Mutating a minibinder against very short patch repair endonuclease

The target was bacterial very short patch repair endonuclease: MRTDPMRSALMSKVRGKDTQPELIVRRKLHELGGRFRLHRRDLPGSPDIVMPSRNVALFVHGCFWHRHENCKMASMPKTRQDFWREKFDANMARDQRNMTDLERLGWRVEVIWECETRKREALSGRLKHLLTNSSKS

The starting minibinder, which served as the first template, was: NEYDEEEREMAEFILVKIVQLILQFEEEFGEELIKEILNMTNKEALKFALKELKKVKKLAEKKGDEELLEEADDILELAQSEFPEIMEEVQ

Modelled complex:
Amino acid sequence: MRTDPMRSALMSKVRGKDTQPELIVRRKLHELGGRFRLHRRDLPGSPDIVMPSRNVALFVHGCFWHRHENCKMASMPKTRQDFWREKFDANMARDQRNMTDLERLGWRVEVIWECETRKREALSGRLKHLLTNSSKS
Amino acid sequence: NEYDEEEREMAEFILVKIVQLILQFEEEFGEELIKEILNMTNKEALKFALKELKKVKKLAEKKGDEELLEEADDILELAQSEFPEIMEEVQ
Repeated sequence: MRTDPMRSALMSKVRGKDTQPELIVRRKLHELGGRFRLHRRDLPGSPDIVMPSRNVALFVHGCFWHRHENCKMASMPKTRQDFWREKFDANMARDQRNMTDLERLGWRVEVIWECETRKREALSGRLKHLLTNSSKS
Repeated sequence: NEYDEEEREMAEFILVKIVQLILQFEEEFGEELIKEILNMTNKEALKFALKELKKVKKLAEKKGDEELLEEADDILELAQSEFPEIMEEVQ
């Protein structure tokens, strides 16, 4: 068997300017004219993106590590399942605590999953909604 | 390929996460890793990438980059669980 011919295509997706889910979201927000801050230390969980004028704290979650429900990218390891369940449970509990703490501070908490960043039109629509929230009544 | 479909998908997931992390740490290191693994089998590429991740982990320890260290450890633990024979060779 020769090398895997799909390796080049896979690495091309990783190499692109839009290789990281967080960067994809930031670039799209900028394209939409959004005003945001990167806020790591002042808020629970250090949200990846903060939009203070809308009181939005936005997390960009990896699907595997944060356990995106009903997602192909959130597969379960086949070995040491007790260890992985405990680790994933701890991650989810930490995520929930951070979101609860942010809500108590008055933030609207939003999550964009890694897999969602690959669907660019849907992502754009969701980010437009976060930036506008409503039209004039 | 040398792995069945599920093993291939996990190996590819791990490879992608290693490359992403190393690119984030130092773009030149990640680009060199990609060049090396393009012509390797999945087993060879995974072994090579895991060795490179361990080297990057040591550099990140010197810098005190705790977020990179945590993600590197998570990747290594997943590789230990899913590909223990490869991890034995990398140790």

All structures and mutation effects were computed, and none was measured by experiment.

Trial 1. Given I34F, K62E and D74Y, the model expected greatly diminished binding. In the template, Ile34 on helix 2 lay against target Met11 and Arg15, while Lys62 on helix 3 made no lasting contact. Asp74 on helix 4 touched target Trp65 and formed a salt bridge with Lys87. The variant could not be placed reliably on the target, so the cause stayed unresolved and the template was kept.

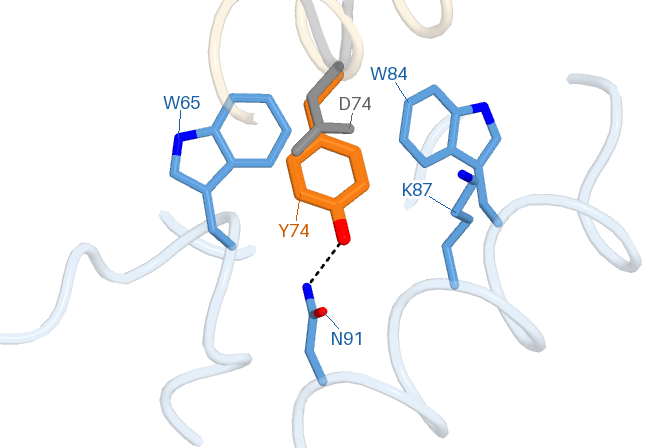
D74Y is shown near target Trp65, Trp84, Lys87 and Asn91, with the old side chain gray, the new one orange and target residues blue. Only one of the repeated predictions is pictured each time, with dashes for its possible hydrogen bonds; the description keeps to bonds found in a majority of the models.

Trial 2. Next to the template, the I37D variant was predicted to bind worse. Binder Ile37, on helix 2, had rested against target Arg7 and hydrogen-bonded to it through the backbone. Aspartate might seem a natural partner for arginine, but no dependable bound arrangement emerged, suggesting that a nonpolar surface was more useful here. Ile37 stayed.

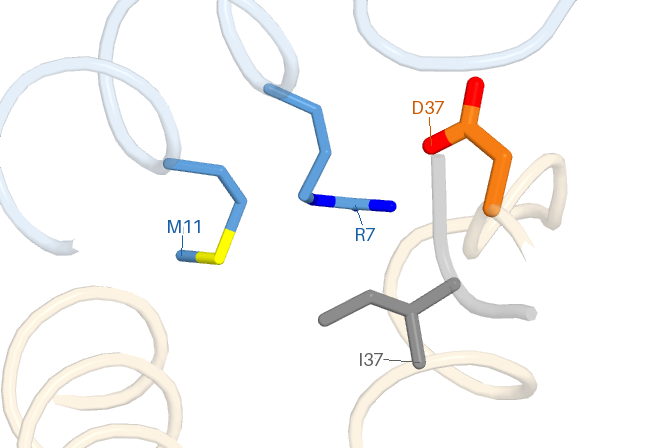
I37D is shown near target Arg7 and Met11, with the variant laid onto the template's pose.

Trial 3. The mutant carrying E6Q, E12K and I75V looked like a wash in the predictions. On binder helix 1, Gln6 gave up a salt bridge to target Lys78, but neighboring Glu7 took it over. Binder Lys12 still touched target Leu10 and no longer presented a negative charge to Asp4. Position 75 on helix 4 only grazed target Trp65 with either side chain. Gains and losses may have canceled, and none of the mutations was kept.

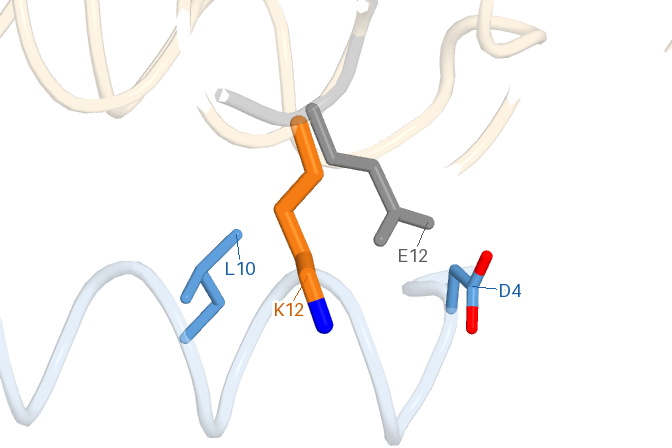
E12K is shown with target Asp4 and Leu10.

Trial 4. The binder was modified through R8K, and its predicted affinity held steady. Arg8 on helix 1 had only brushed target Asp4, and lysine found no consistent partner. Exchanging positive residues at the margin of the interface probably put little at stake. The template was unchanged.

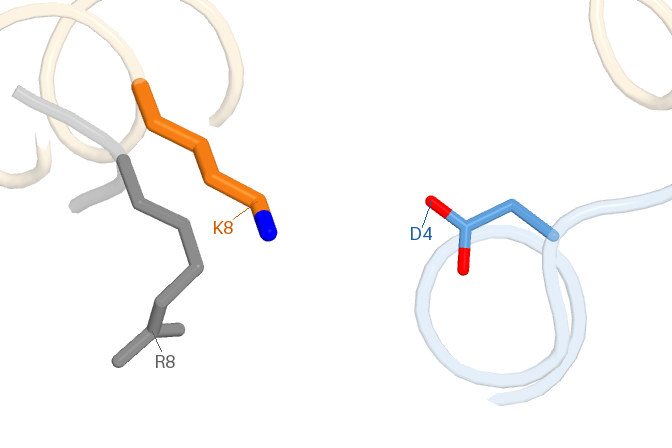
R8K is shown with target Asp4.

Trial 5. Predicted binding after E12L, K17Q and Q80E was better than that of the template. On helix 1, Glu12 had touched target Leu10 while sitting near the like charge of Asp4, whereas Leu12 nestled against target Met6, Arg7 and Leu10. Binder position 17 traded a salt bridge with target Glu114 for a hydrogen bond to Trp65. Position 80 on helix 4 remained at the fringe of target Arg80. Replacing repulsion with nonpolar packing plausibly helped, although no mutation was tested alone. This variant became the template.

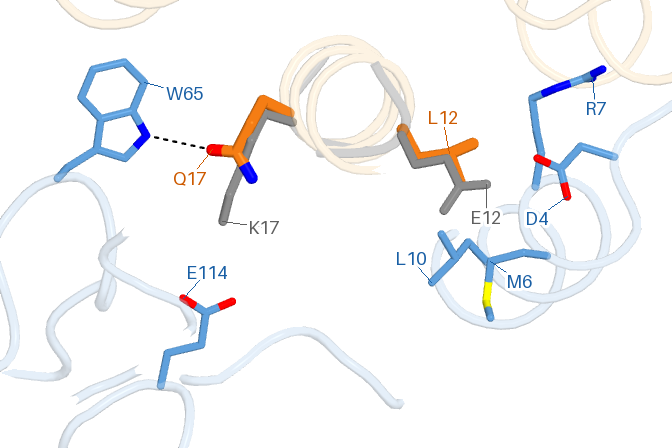
E12L and K17Q are shown with target Asp4, Met6, Arg7, Leu10, Trp65 and Glu114.

Trial 6. Given N42D, the model expected essentially unaltered binding. Asn42 on binder helix 3 had hydrogen-bonded to target Asp4 and Arg7. Aspartate made a salt bridge with the arginine but brought a like charge close to Asp4, so attraction and repulsion probably offset each other. Asn42 was retained.

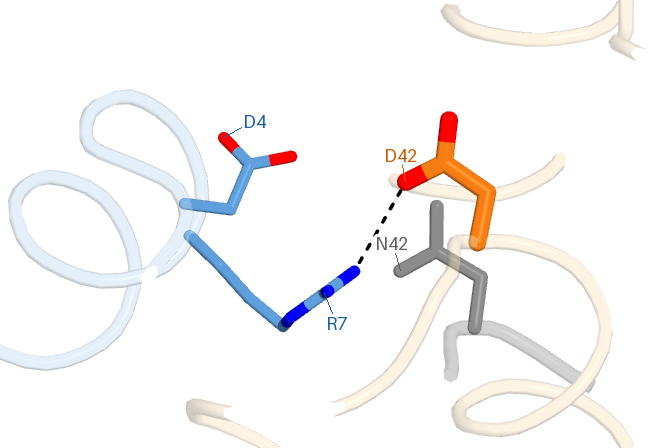
N42D is shown with target Asp4 and Arg7.

Trial 7. Next to the template, the variant with N1W, M10T and L78M was predicted to bind far worse. Binder Trp1 reached target Asp4, while Thr10 lost the faint contact of methionine with target Phe64 and Ser75. On helix 4, Leu78 had fitted among target Phe64, Trp65, Pro77 and Trp84, but Met78 engaged only the tryptophans. A poorer fit in this hydrophobic cluster was a likely cause, though the other mutations may have contributed. All were discarded.

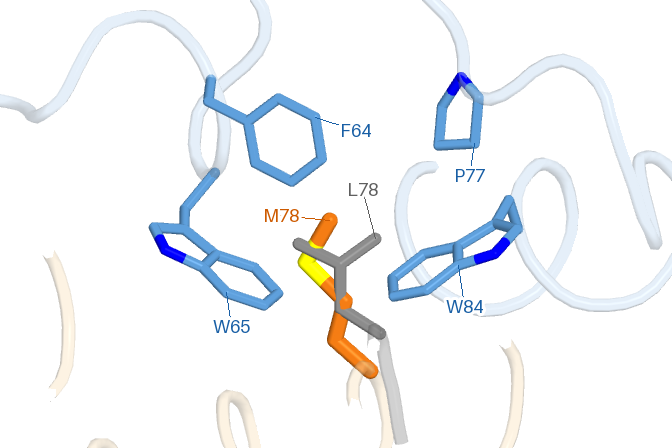
L78M is shown with target Phe64, Trp65, Pro77 and Trp84.

Trial 8. The V16F mutant looked, by computation, like an even trade. Valine and phenylalanine at this helix 1 position both lay against target Leu10 and Val14. The ring was apparently accommodated without reaching any new partner, and the template kept Val16.

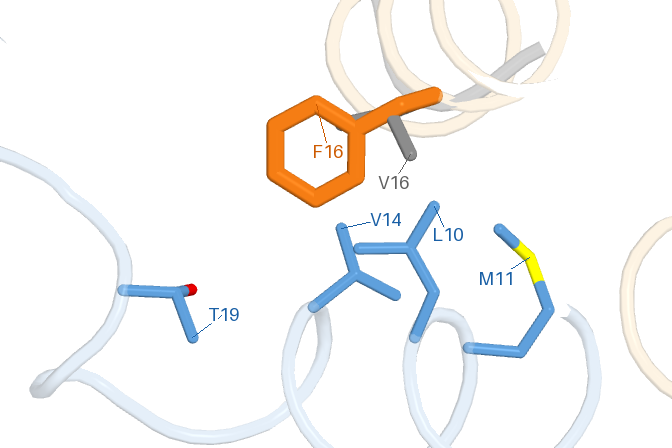
V16F is shown with target Leu10, Met11, Val14 and Thr19.

Trial 9. With S81F introduced, the binder's predicted affinity fell. Ser81 on helix 4 had sat against target Trp84, hydrogen-bonding to it, to Arg80 and, through the backbone, to Thr79. Phenylalanine made none of these bonds and leaned on target Arg80 and Phe83 instead. Contacts shifted elsewhere too, with binder Leu78 losing target Phe64, which suggested that the bulky ring displaced the binder. Ser81 stayed.

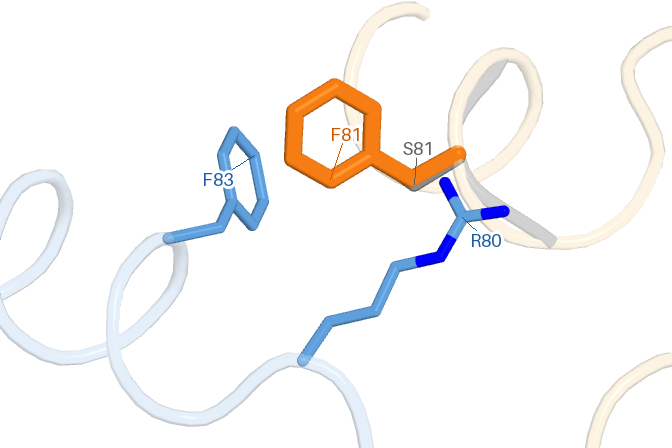
S81F is shown near target Arg80 and Phe83, with the old binder laid onto the new pose.

Trial 10. Computed binding after F13H was far worse than that of the template. Both rings at this helix 1 position met target Phe64, so the contacts alone did not explain the drop. Histidine is smaller and more polar, and may have been costlier to bury against an aromatic surface. The mutation was dropped.

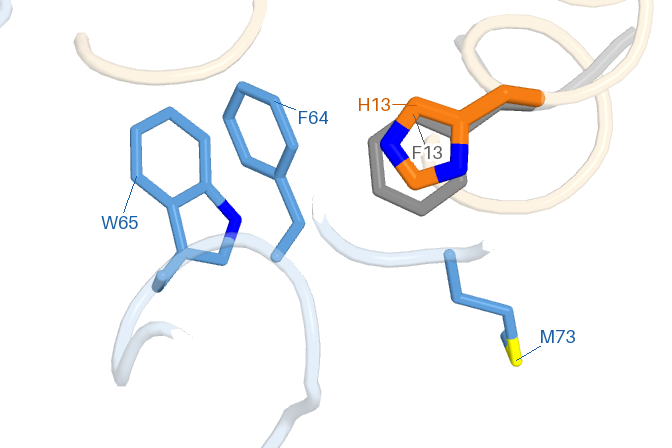
F13H is shown with target Phe64, Trp65 and Met73.

Trial 11. Given N1A, M10L and S81W, the model expected much weaker binding and could not settle on a placement for the binder. In the template, Asn1 had no regular partner and Met10 only skimmed the target, whereas Ser81 hydrogen-bonded to target Thr79, Arg80 and Trp84. In light of S81F, the large tryptophan was the likeliest cause, although it was not isolated. The template stood.

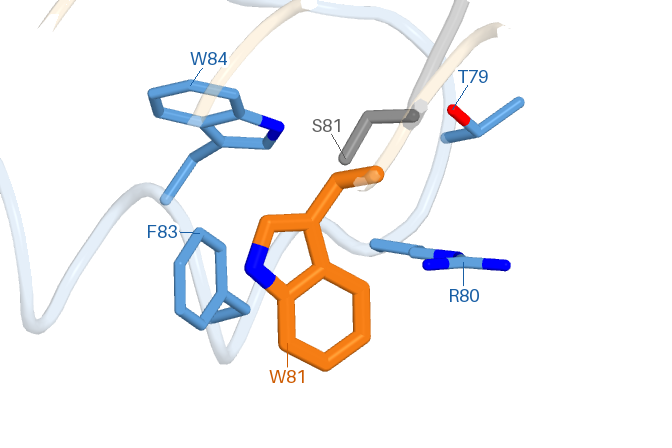
S81W is shown with target Thr79, Arg80, Phe83 and Trp84.

Trial 12. Compared with the template, the F13M variant was predicted to bind worse. Methionine still touched target Phe64, and binder Ser81 shifted its hydrogen bonding from target Arg80 toward Thr79, neither of which clearly explained the decline. Together with F13H, the result suggested that position 13 needed a side chain both aromatic and nonpolar. Phe13 was retained.

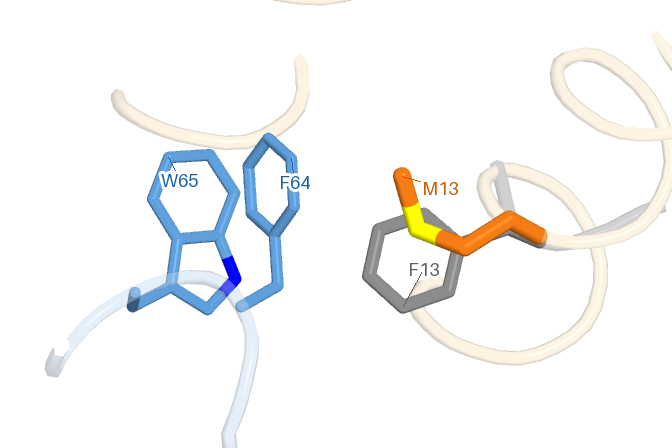
F13M is shown with target Phe64 and Trp65.

Trial 13. The L78F mutant looked like a step backward in the predictions. Binder Phe78 kept the same target neighbors, Phe64, Trp65, Pro77 and Trp84, while binder Ser81 lost its hydrogen bond to target Arg80. The contacts gave no firm explanation, but branched leucine may have matched the shape of the cluster better than a flat ring. Leu78 stayed.

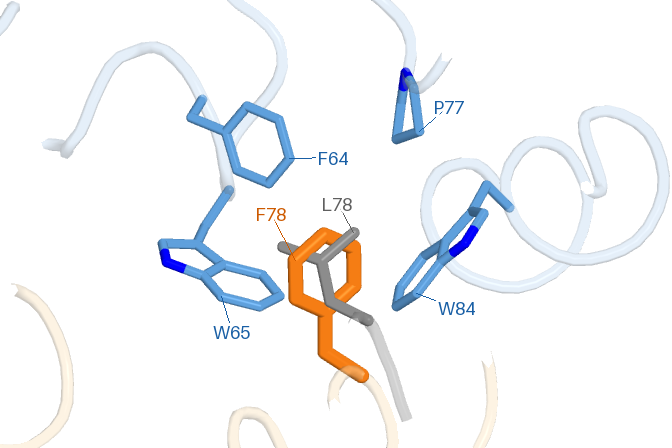
L78F is shown with target Phe64, Trp65, Pro77 and Trp84.

Trial 14. The binder was modified through E77L, and its predicted affinity rose. Glu77 on helix 4 had formed a salt bridge with target Arg80 while lying against Phe83 and Trp84. Leucine gave up the bridge and kept both aromatic neighbors, which probably preferred a hydrocarbon to a carboxylate. Binder Asp74 and Glu82 gained packing against target Lys87 and Lys78, respectively. Binder Ser81 again lost its bond to target Arg80, so that bond appeared dispensable. E77L joined the template.

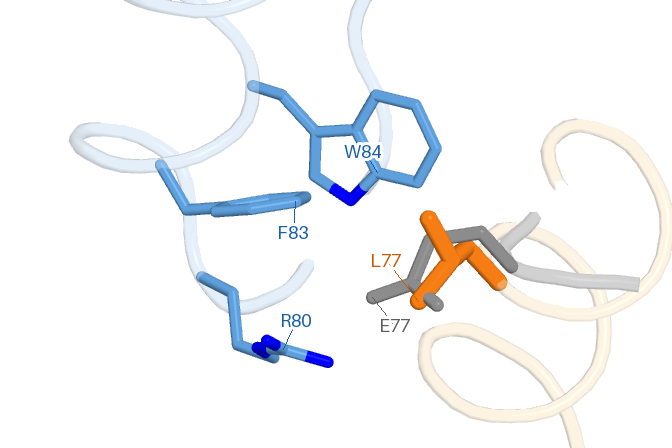
E77L is shown with target Arg80, Phe83 and Trp84.

Trial 15. Predicted binding after D74Y was far worse than that of the template. Tyrosine preserved the helix 4 contacts with target Trp65 and Lys87 but could not form the salt bridge to the lysine. This charge pair therefore seemed important, and its loss may also have hurt in trial 1. Asp74 was kept.

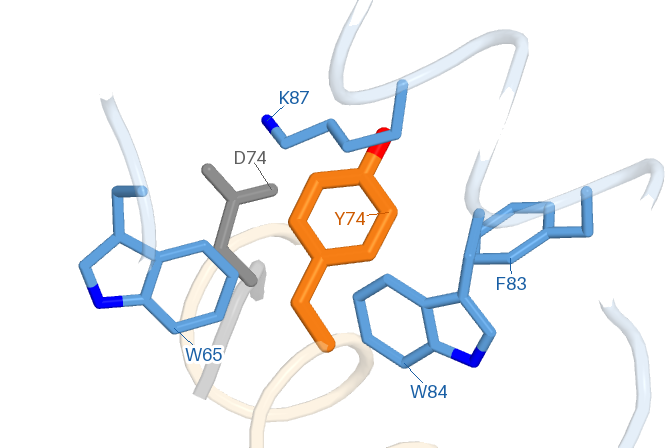
D74Y is shown with target Trp65, Phe83, Trp84 and Lys87.

Trial 16. Given N39E, the model expected about the same binding. Asn39 on binder helix 2 had scarcely reached target Thr3, and glutamate made no persistent contact, presumably leaving its charge in solvent. The mutation was not carried forward.

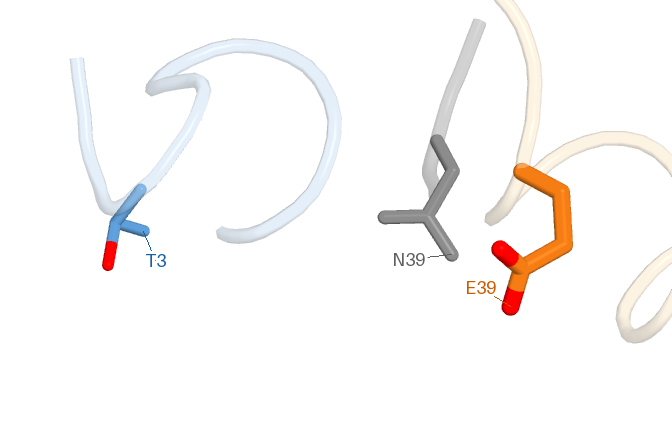
N39E is shown with target Thr3.

Trial 17. Next to the template, the I34F variant was predicted to bind better. On helix 2, Phe34 kept the contacts with target Met11 and Arg15 and extended to Leu10 and Val14. Broader coverage of this hydrophobic helix face apparently outweighed the loss of hydrogen bonds from binder Ile37 to target Arg7 and from binder Asn42 to target Asp4. The mutation was adopted. It had also been part of trial 1, which showed that a poor combination can contain a mutation worth testing alone.

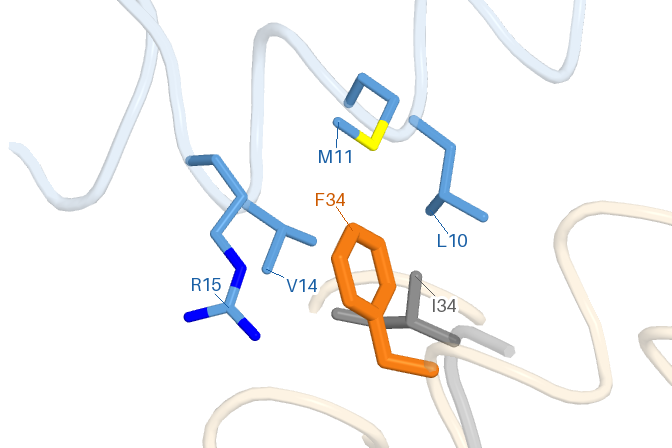
I34F is shown with target Leu10, Met11, Val14 and Arg15.

The best design carried E12L, K17Q, I34F, E77L and Q80E. Its interface was modeled with confidence, and it was predicted to bind far better than the starting design. Its sequence was: NEYDEEEREMALFILVQIVQLILQFEEEFGEELFKEILNMTNKEALKFALKELKKVKKLAEKKGDEELLEEADDILLLAESEFPEIMEEVQ

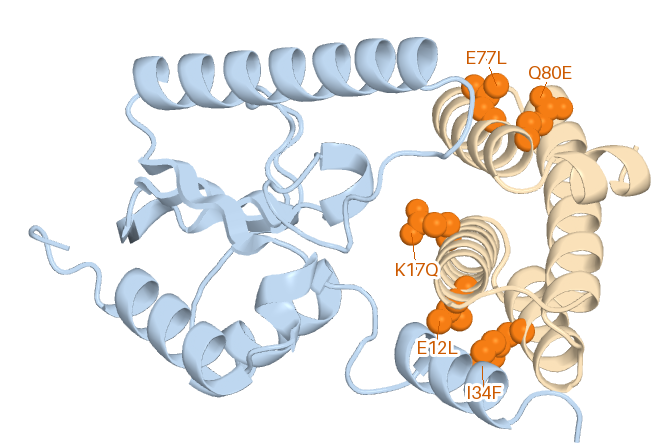
The whole final complex is shown with the target pale blue, the binder pale orange and the side chains that differ from the start as orange spheres.

Overall, the predictions favored nonpolar coverage of two target surfaces. Along the target helix bearing Leu10, Met11 and Val14, they preferred phenylalanine at binder position 34 and isoleucine over aspartate at 37, and accepted valine or phenylalanine at 16. Binder Leu12 also lay along this helix, though it was favored only as part of a set with Gln17 and Glu80. At the target cluster of Phe64, Trp65, Pro77 and Trp84, they favored phenylalanine at binder position 13 and leucines at 77 and 78.

Around that cluster, the favored polar residues were binder Asp74, paired with target Lys87, and a small Ser81, hydrogen-bonded to target Thr79 and Trp84. Mutations at the peripheral binder positions 8 and 39 made little difference. The predictions argued against bulky rings at binder position 81, a negative charge at 37, replacing Phe13 or Leu78 even with related side chains, and trading the acid at 74 for tyrosine.